Target, an EVE domain-containing protein from Actinomycetospora: MVGHWVWVVGPDCYLDDDGSEHPKLAPGAPAMRWACHRDTRPGDLAVLYRSQRAKDLAYLLRATSEPAHEPGPRPWNCGAQVVERFERPVPLADLRADPVTATWPALRASFVRTGAPVPDDVWERLMEMRR

Starting minibinder: QTPAELRDLIEAVRDAAEDHLREFLESPRAQGSARGREQAHRFIAALQRRESPEVIQALLDEYPDELFSEEAVEALKTLVRLQRE

Computed backbone of the complex, before any changes:
């Protein structure tokens, strides 16, 4: 069963120096390390929430490795590759207005932590909303 | 959402807020700002005492431009919002 996650990043991760989208997030770019839930498995999918300025879900990533442990505040990380940049990023306001996604605990907590699970019904709705 | 689920969510956000404040305290930015460190300690104390959302909001109002951790501020505002729901 494929796990579904939300990963949260700030502008330093998703913006380049000139304010454009960072090229490391282009679909097909080399896999990178991402802070993740300790239960993440290769093949799991994550949606990327862009915090602070964009405030939307804009990318889909696939985990490419098992989680590794490193000391620190975000002690688990895994390899992952961006598989899609949403043509229509899903704004936070739309997530709050939708009766299915509005119930999502990570959303209600304002995405204050990365690596939270996405319930199956929420995931299905997100995949519809991104089209 | 049940009252127990809401309480669990509130506690998770409270823990996240404290974690972000402690990360700020360990940062180089905090080392250069006695006022920033004092602000962070006041928030941590209020969180540990489980002070009311009115107390947390009053602290936010007192120092709206002085907190250097946007993650901590977002978590604190979320905590206030959830407790008022």
């Amino acid at each position: 069963m494929v796990g579904h996650w939300v990963w949260v990043v700030g502008p330093d991760c998703y913006l380049d120096d000139d304010g454009s989208e960072h090229p490391k997030l282009a679909p097909g770019a080399p896999a990178m390390r991402w802070a993740c839930h300790r239960d993440t498995r290769p093949g799991d999918l994550a949606v990327l929430y862009r915090s602070q300025r964009a405030k939307d879900l804009a990318y889909l990533l696939r985990a490419t490795s098992e989680p590794a442990h490193e000391p620190g505040p975000r002690p688990w990380n895994c390899g992952a590759q961006v598989v899609e940049r949403f043509e229509r990023p899903v704004p936070l306001a739309d997530l709050r207005a939708d009766p299915v996604t509005a119930t999502w605990p990570a959303l209600r907590a304002s995405f204050v932590r990365t690596g939270a699970p996405v319930p199956d019904d929420v995931w299905e709705r997100l995949m519809e909303m991104r089209r | 959402q049940t009252p127990a689920e809401l309480r669990d969510l509130i506690e998770a956000v409270r823990d996240a807020a404290e974690d972000h404040l402690r990360e700020f305290l360990e940062s180089p930015r905090a080392q250069g700002s006695a006022r920033g460190r004092e602000q962070a300690h006041r928030f941590i104390a209020a969180l540990q005492r489980r002070e009311s959302p009115e107390v947390i909001q009053a602290l936010l109002d007192e120092y709206p431009d002085e907190l250097f951790s946007e993650e901590a501020v977002e978590a604190l505002k979320t905590l206030v919002r959830l407790q008022r729901e």

All structures and binding effects here were computed, not measured.

## Mutant 1: R81F and E85D

The R81F/E85D mutant's predicted affinity sank far below that of the starting design, the first reference. In binder helix 5, R81 had hydrogen-bonded to target S110 and the backbone of R108, while E85 in the binder's tail formed a salt bridge with R108. Phenylalanine cannot make those hydrogen bonds, and aspartate has less reach. Either could have mattered, but the mutant could not be placed reliably on the target.

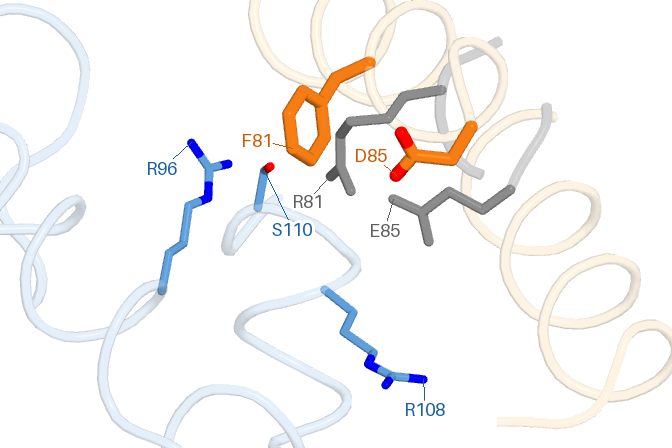
R81F and E85D, with old side chains in gray, new ones in orange, and target R96, R108 and S110 in blue. The close-ups each come from a single predicted structure, whose polar contacts are dashed; the text goes by what most predictions agree on, which may be fewer bonds.

## Mutant 2: D65E and E74L

What D65E and E74L did to predicted binding was strengthen it greatly, and this mutant became the reference. Binder loop position 65 made no lasting target contact with either residue. In helix 5, E74 had rested against target S110, whereas leucine touched both S110 and V112. Replacing a charge with a hydrophobic side chain beside a valine was the likelier cause, although neither mutation was tested alone.

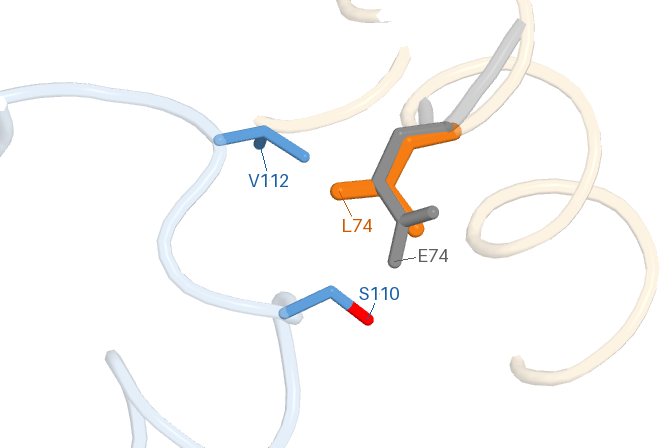
E74L beside target S110 and V112.

## Mutant 3: A16I and D19W

With A16I and D19W applied to helix 1, modelled binding was reduced, so the reference stayed. Isoleucine reached target R113 as well as V112, but tryptophan traded D19's salt bridge with target R113 for packing against P73. Elsewhere, binder H20 lost its hydrogen bond to the V112 backbone, E23 its salt bridge with target R74, and L9 its contact with target R108. The added bulk may have shifted the helix.

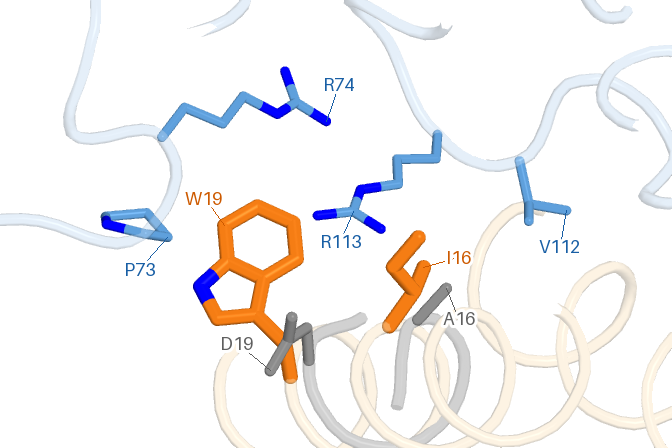
A16I and D19W with target P73, R74, V112 and R113.

## Mutant 4: A16W and L82G

The computed affinity of A16W/L82G fell far below the reference, and no dependable binding mode emerged. Binder A16 had sat against target V112, where tryptophan probably lacked room. Binder L82 had only grazed target R108, but glycine there could have destabilized the end of helix 5. The two effects could not be separated.

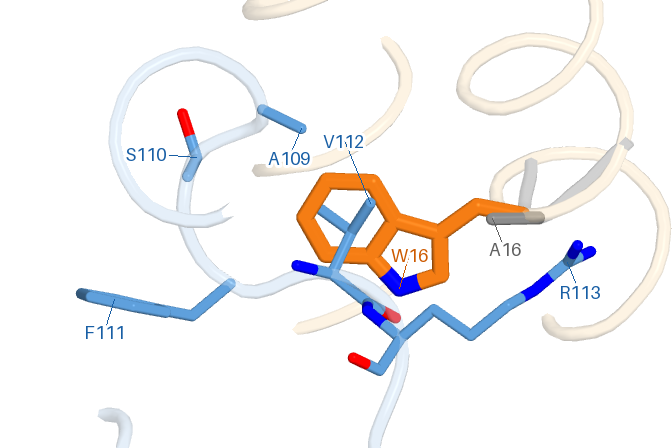
A16W laid onto the earlier design's pose, with target residues A109 through R113.

## Mutant 5: E71M

The predicted effect of E71M was to strengthen binding, and it was carried forward. In helix 5, E71 had hydrogen-bonded to target Q52; methionine instead lay against S51 and Q52. Binder E70 also gained a salt bridge with target R53, while D19 lost its bridge to target R113. A flexible, uncharged side chain may have fitted this patch better, though the benefit could have been partly indirect.

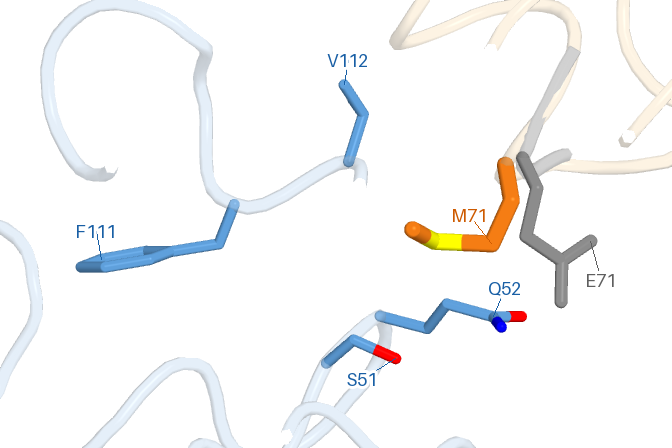
E71M with target S51, Q52, F111 and V112.

## Mutant 6: Q1M and E70Y

With Q1M and E70Y in place, binding was predicted to be enhanced, and both entered the reference. At the binder's N-terminus, Q1 had only brushed target R108, whereas methionine packed against P105 and R108. In helix 5, tyrosine kept E70's contact with target Q52 but gave up the R53 salt bridge, and binder M71 lost touch with Q52. Extra nonpolar contact at the terminus was a plausible, unconfirmed explanation.

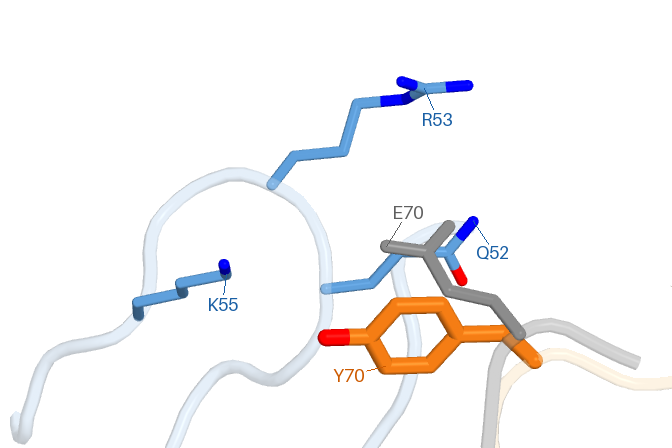
E70Y near target Q52, R53 and K55.

## Mutant 7: L9W and V13F

The L9W/V13F mutant's expected affinity dropped far below the reference. In helix 1, L9 had covered target P105 and A109, and V13 had covered A109 and V112. No trustworthy complex was obtained with the aromatic replacements. They were still hydrophobic, so the likely problem was that one or both were too large for this closely fitting surface.

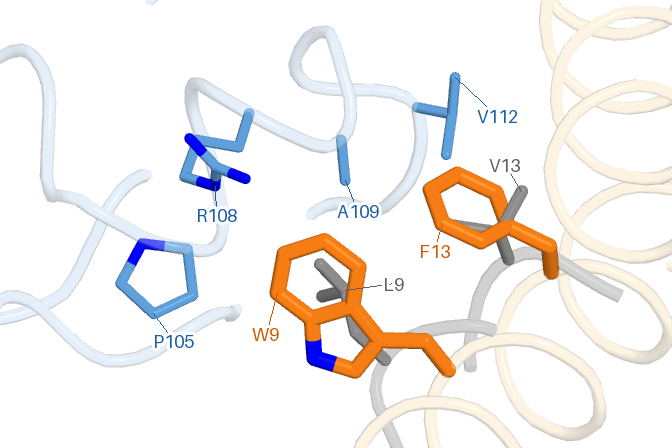
L9W and V13F with target P105, R108, A109 and V112.

## Mutant 8: E23A and A45E

What E23A and A45E did to modelled binding was leave it about as it was, and neither was kept. Alanine in helix 1 removed E23's packing against target P73 and its salt bridge with R74. Binder position 45, in helix 3, had no persistent target contact either way. The salt bridge therefore seemed dispensable, as ion pairs exposed to water often are.

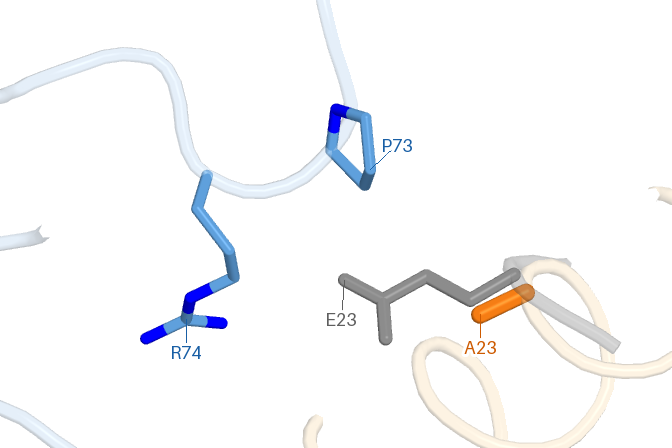
E23A with target P73 and R74.

## Mutant 9: D15E

With D15E applied, predicted binding was maintained, and the reference did not change. Neither acid made a stable target contact from this helix 1 position, so lengthening the side chain while keeping its charge apparently had little to act on.

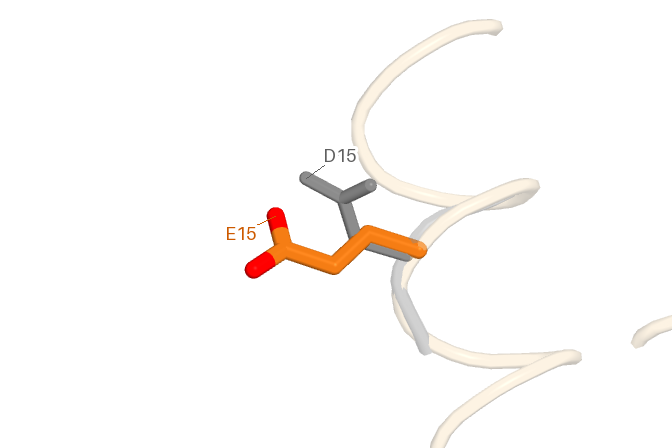
D15E, with no target residue close enough to be drawn.

## Mutant 10: A12M and M71Q

The computed affinity of A12M/M71Q stayed level with the reference, so the pair was not adopted. Position 12 in helix 1 touched target R113 as either alanine or methionine. In helix 5, M71 had by now been lying against target V112, and glutamine replaced that contact with a hydrogen bond to the backbone of target F111. Binder D19 regained its R113 salt bridge. Both mutations could have been neutral, or their effects could have cancelled.

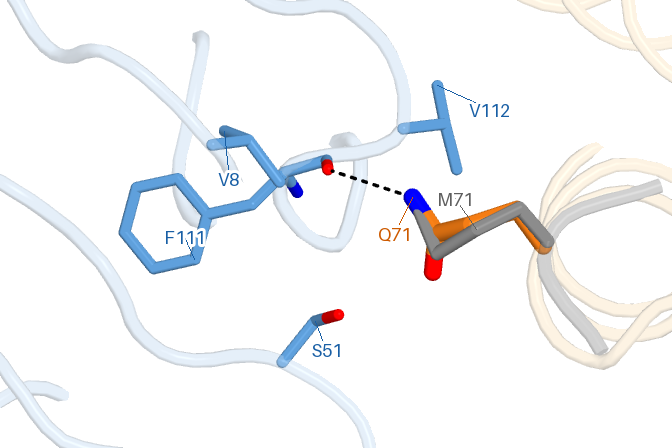
M71Q with target V8, S51, F111 and V112.

## Mutant 11: A12M and Q39G

Together, A12M and Q39G strengthened predicted binding, making this the new reference. Binder M12 again lay against target R113, and D19 again recovered its salt bridge with that arginine. Position 39 in helix 3 had no regular target contact before or after. Methionine may have covered the arginine's aliphatic stem better than alanine did, but mutant 10 had shown the same R113 contacts without a gain, so these alone did not explain the result.

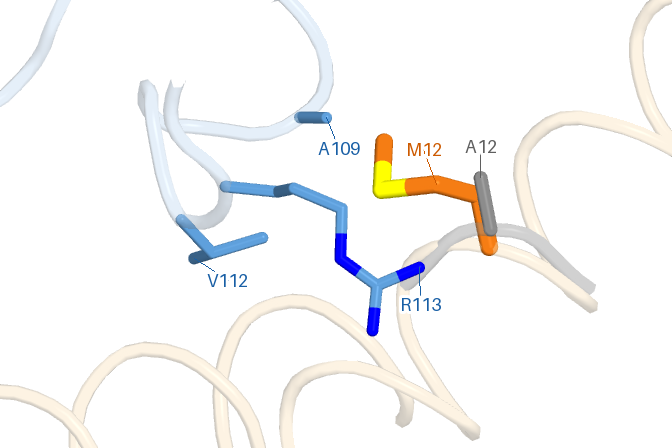
A12M with target A109, V112 and R113.

## Mutant 12: M71W and T78Q

With M71W and T78Q in helix 5, binding was expected to be reduced, and both were dropped. Tryptophan contacted target V8, V9 and S51 instead of V112. Glutamine kept T78's hydrogen bond and packing with target S110 but exchanged A109 for V112.

Binder M12 gained contact with target V112, and D15 a backbone hydrogen bond with target R113. However, binder V13, A16 and L74 lost their packing against target A109, V112 and S110, respectively. The larger side chains may have loosened the centre of the interface more than the new contacts could repay.

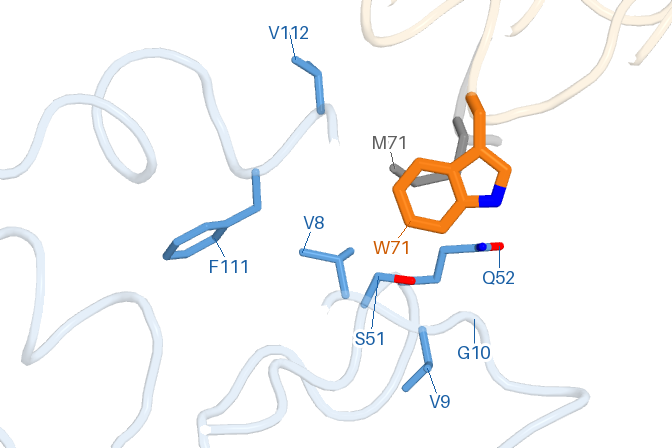
M71W with target residues including V8, V9, S51 and V112.

## Mutant 13: D15E and Y70E

The D15E/Y70E mutant's predicted affinity remained level with the reference, which was retained. Binder D15 had been just within reach of target R113, and glutamate formed a salt bridge there. Restoring binder E70 preserved the contact with target Q52 and brought back the R53 salt bridge, while binder M71 touched Q52 again. The added ion pairs brought no evident net benefit. Losing tyrosine so easily also hinted that Q1M had mattered more in mutant 6.

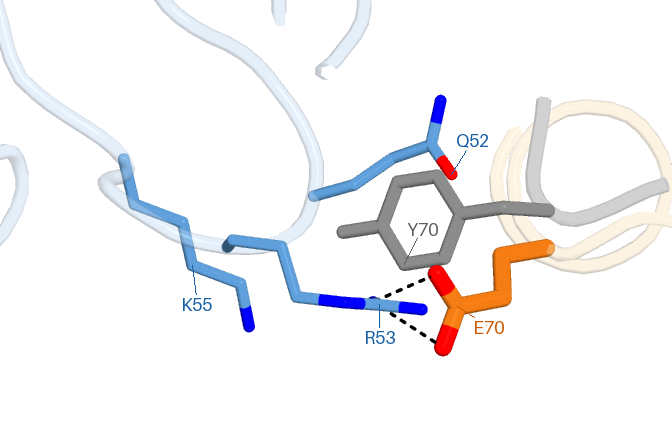
Y70E near target Q52, R53 and K55.

## Mutant 14: R50K and M71R

R50K and M71R left computed binding essentially as it was and were not carried forward. Binder loop position 50 made no sustained target contact in either form. Arginine at 71 gave up methionine's packing against target V112 and put a positive charge near target R74. Meanwhile, binder M12 picked up V112 and A16 lost target R113. The contacts did not clearly explain why this was tolerated, though water may have screened the like charges.

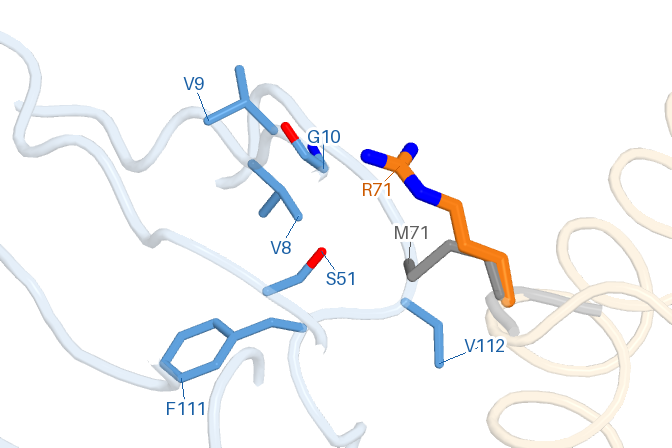
M71R with target residues including V8, S51, F111 and V112.

## Mutant 15: Y70N

With Y70N applied, modelled binding held steady, and the reference kept its tyrosine. Asparagine still packed against target Q52 and added a hydrogen bond to it, and binder M71 also regained contact with Q52. This single mutation suggested that an aromatic ring was unnecessary at this spot in helix 5.

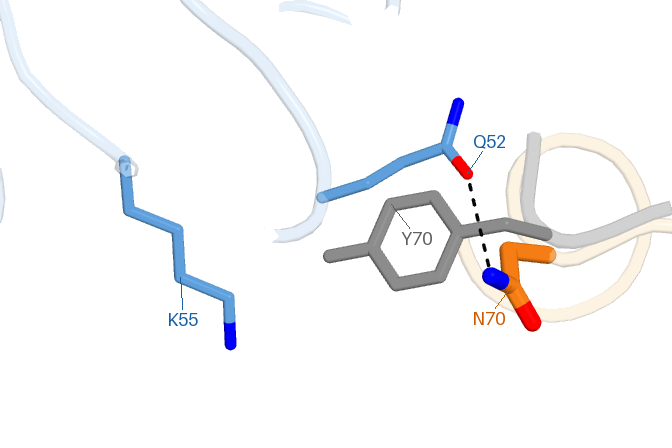
Y70N beside target Q52 and K55.

## Mutant 16: L74A and A75L

The predicted affinity of L74A/A75L sank far below the reference, with no reliable placement on the target. In helix 5, L74 had covered target S110 and V112, and A75 had also sat against V112. Swapping them preserved composition but moved the bulk, probably leaving a gap at 74, crowding the valine from 75, or both.

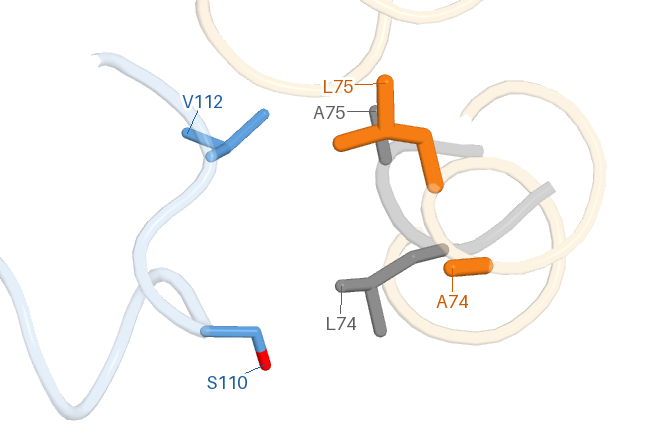
L74A and A75L with target S110 and V112.

## Mutant 17: D15E and E23V

What D15E and E23V did to expected binding was leave it roughly unchanged, so the reference stood. In helix 1, E15 again formed a salt bridge with target R113, while valine kept E23's contact with target P73 but lost the bridge to R74. A trade-off was possible, but mutants 8, 9 and 13 suggested that neither change carried much weight.

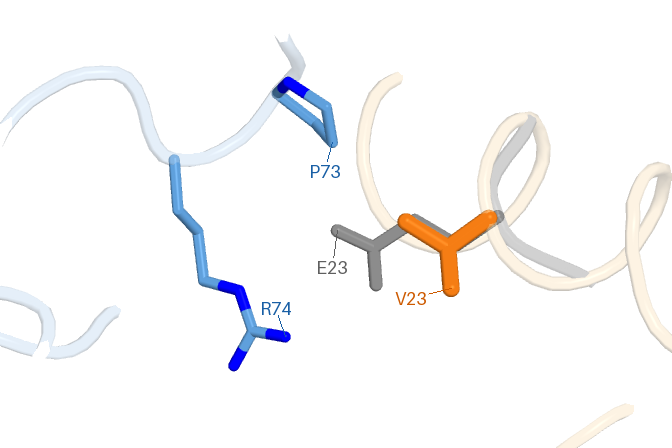
E23V with target P73 and R74.

## The best design and what the predictions favored

The best design was mutant 11, which carried Q1M, A12M, Q39G, D65E, E70Y, E71M and E74L and was predicted to bind far better than the start.

Final sequence: MTPAELRDLIEMVRDAAEDHLREFLESPRAQGSARGREGAHRFIAALQRRESPEVIQALLDEYPEELFSYMAVLALKTLVRLQRE

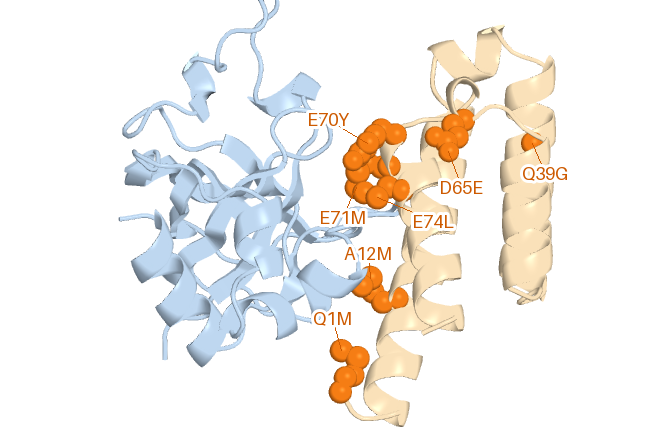
The whole final complex, with the target in pale blue, the binder in pale orange, and side chains that differ from the start as orange spheres.

The predictions favored a close fit of binder helices 1 and 5 around the target stretch from P105 to R113, especially V112. On the binder, that meant moderately sized aliphatic residues at L9, V13 and L74, with small ones at A16 and A75. Methionines at 1 and 12, against target P105/R108 and R113 respectively, belonged to improved mutants, though neither was tested alone.

The favored designs also kept polar anchors: binder T78 and R81 hydrogen-bonding to target S110, binder R81 and E85 engaging target R108, and binder H20 reaching the target V112 backbone. Binder positions 15, 23 and 70 were permissive, and their salt bridges seemed to add little. At binder position 71, methionine was preferred to glutamate, while glutamine and arginine were tolerated in double mutants.

The changes to avoid, judging from paired mutations, were extra bulk at binder positions 9, 13, 16 and 75, trimming L74, enlarging 71 and 78 together, and disturbing the R81/E85 pair.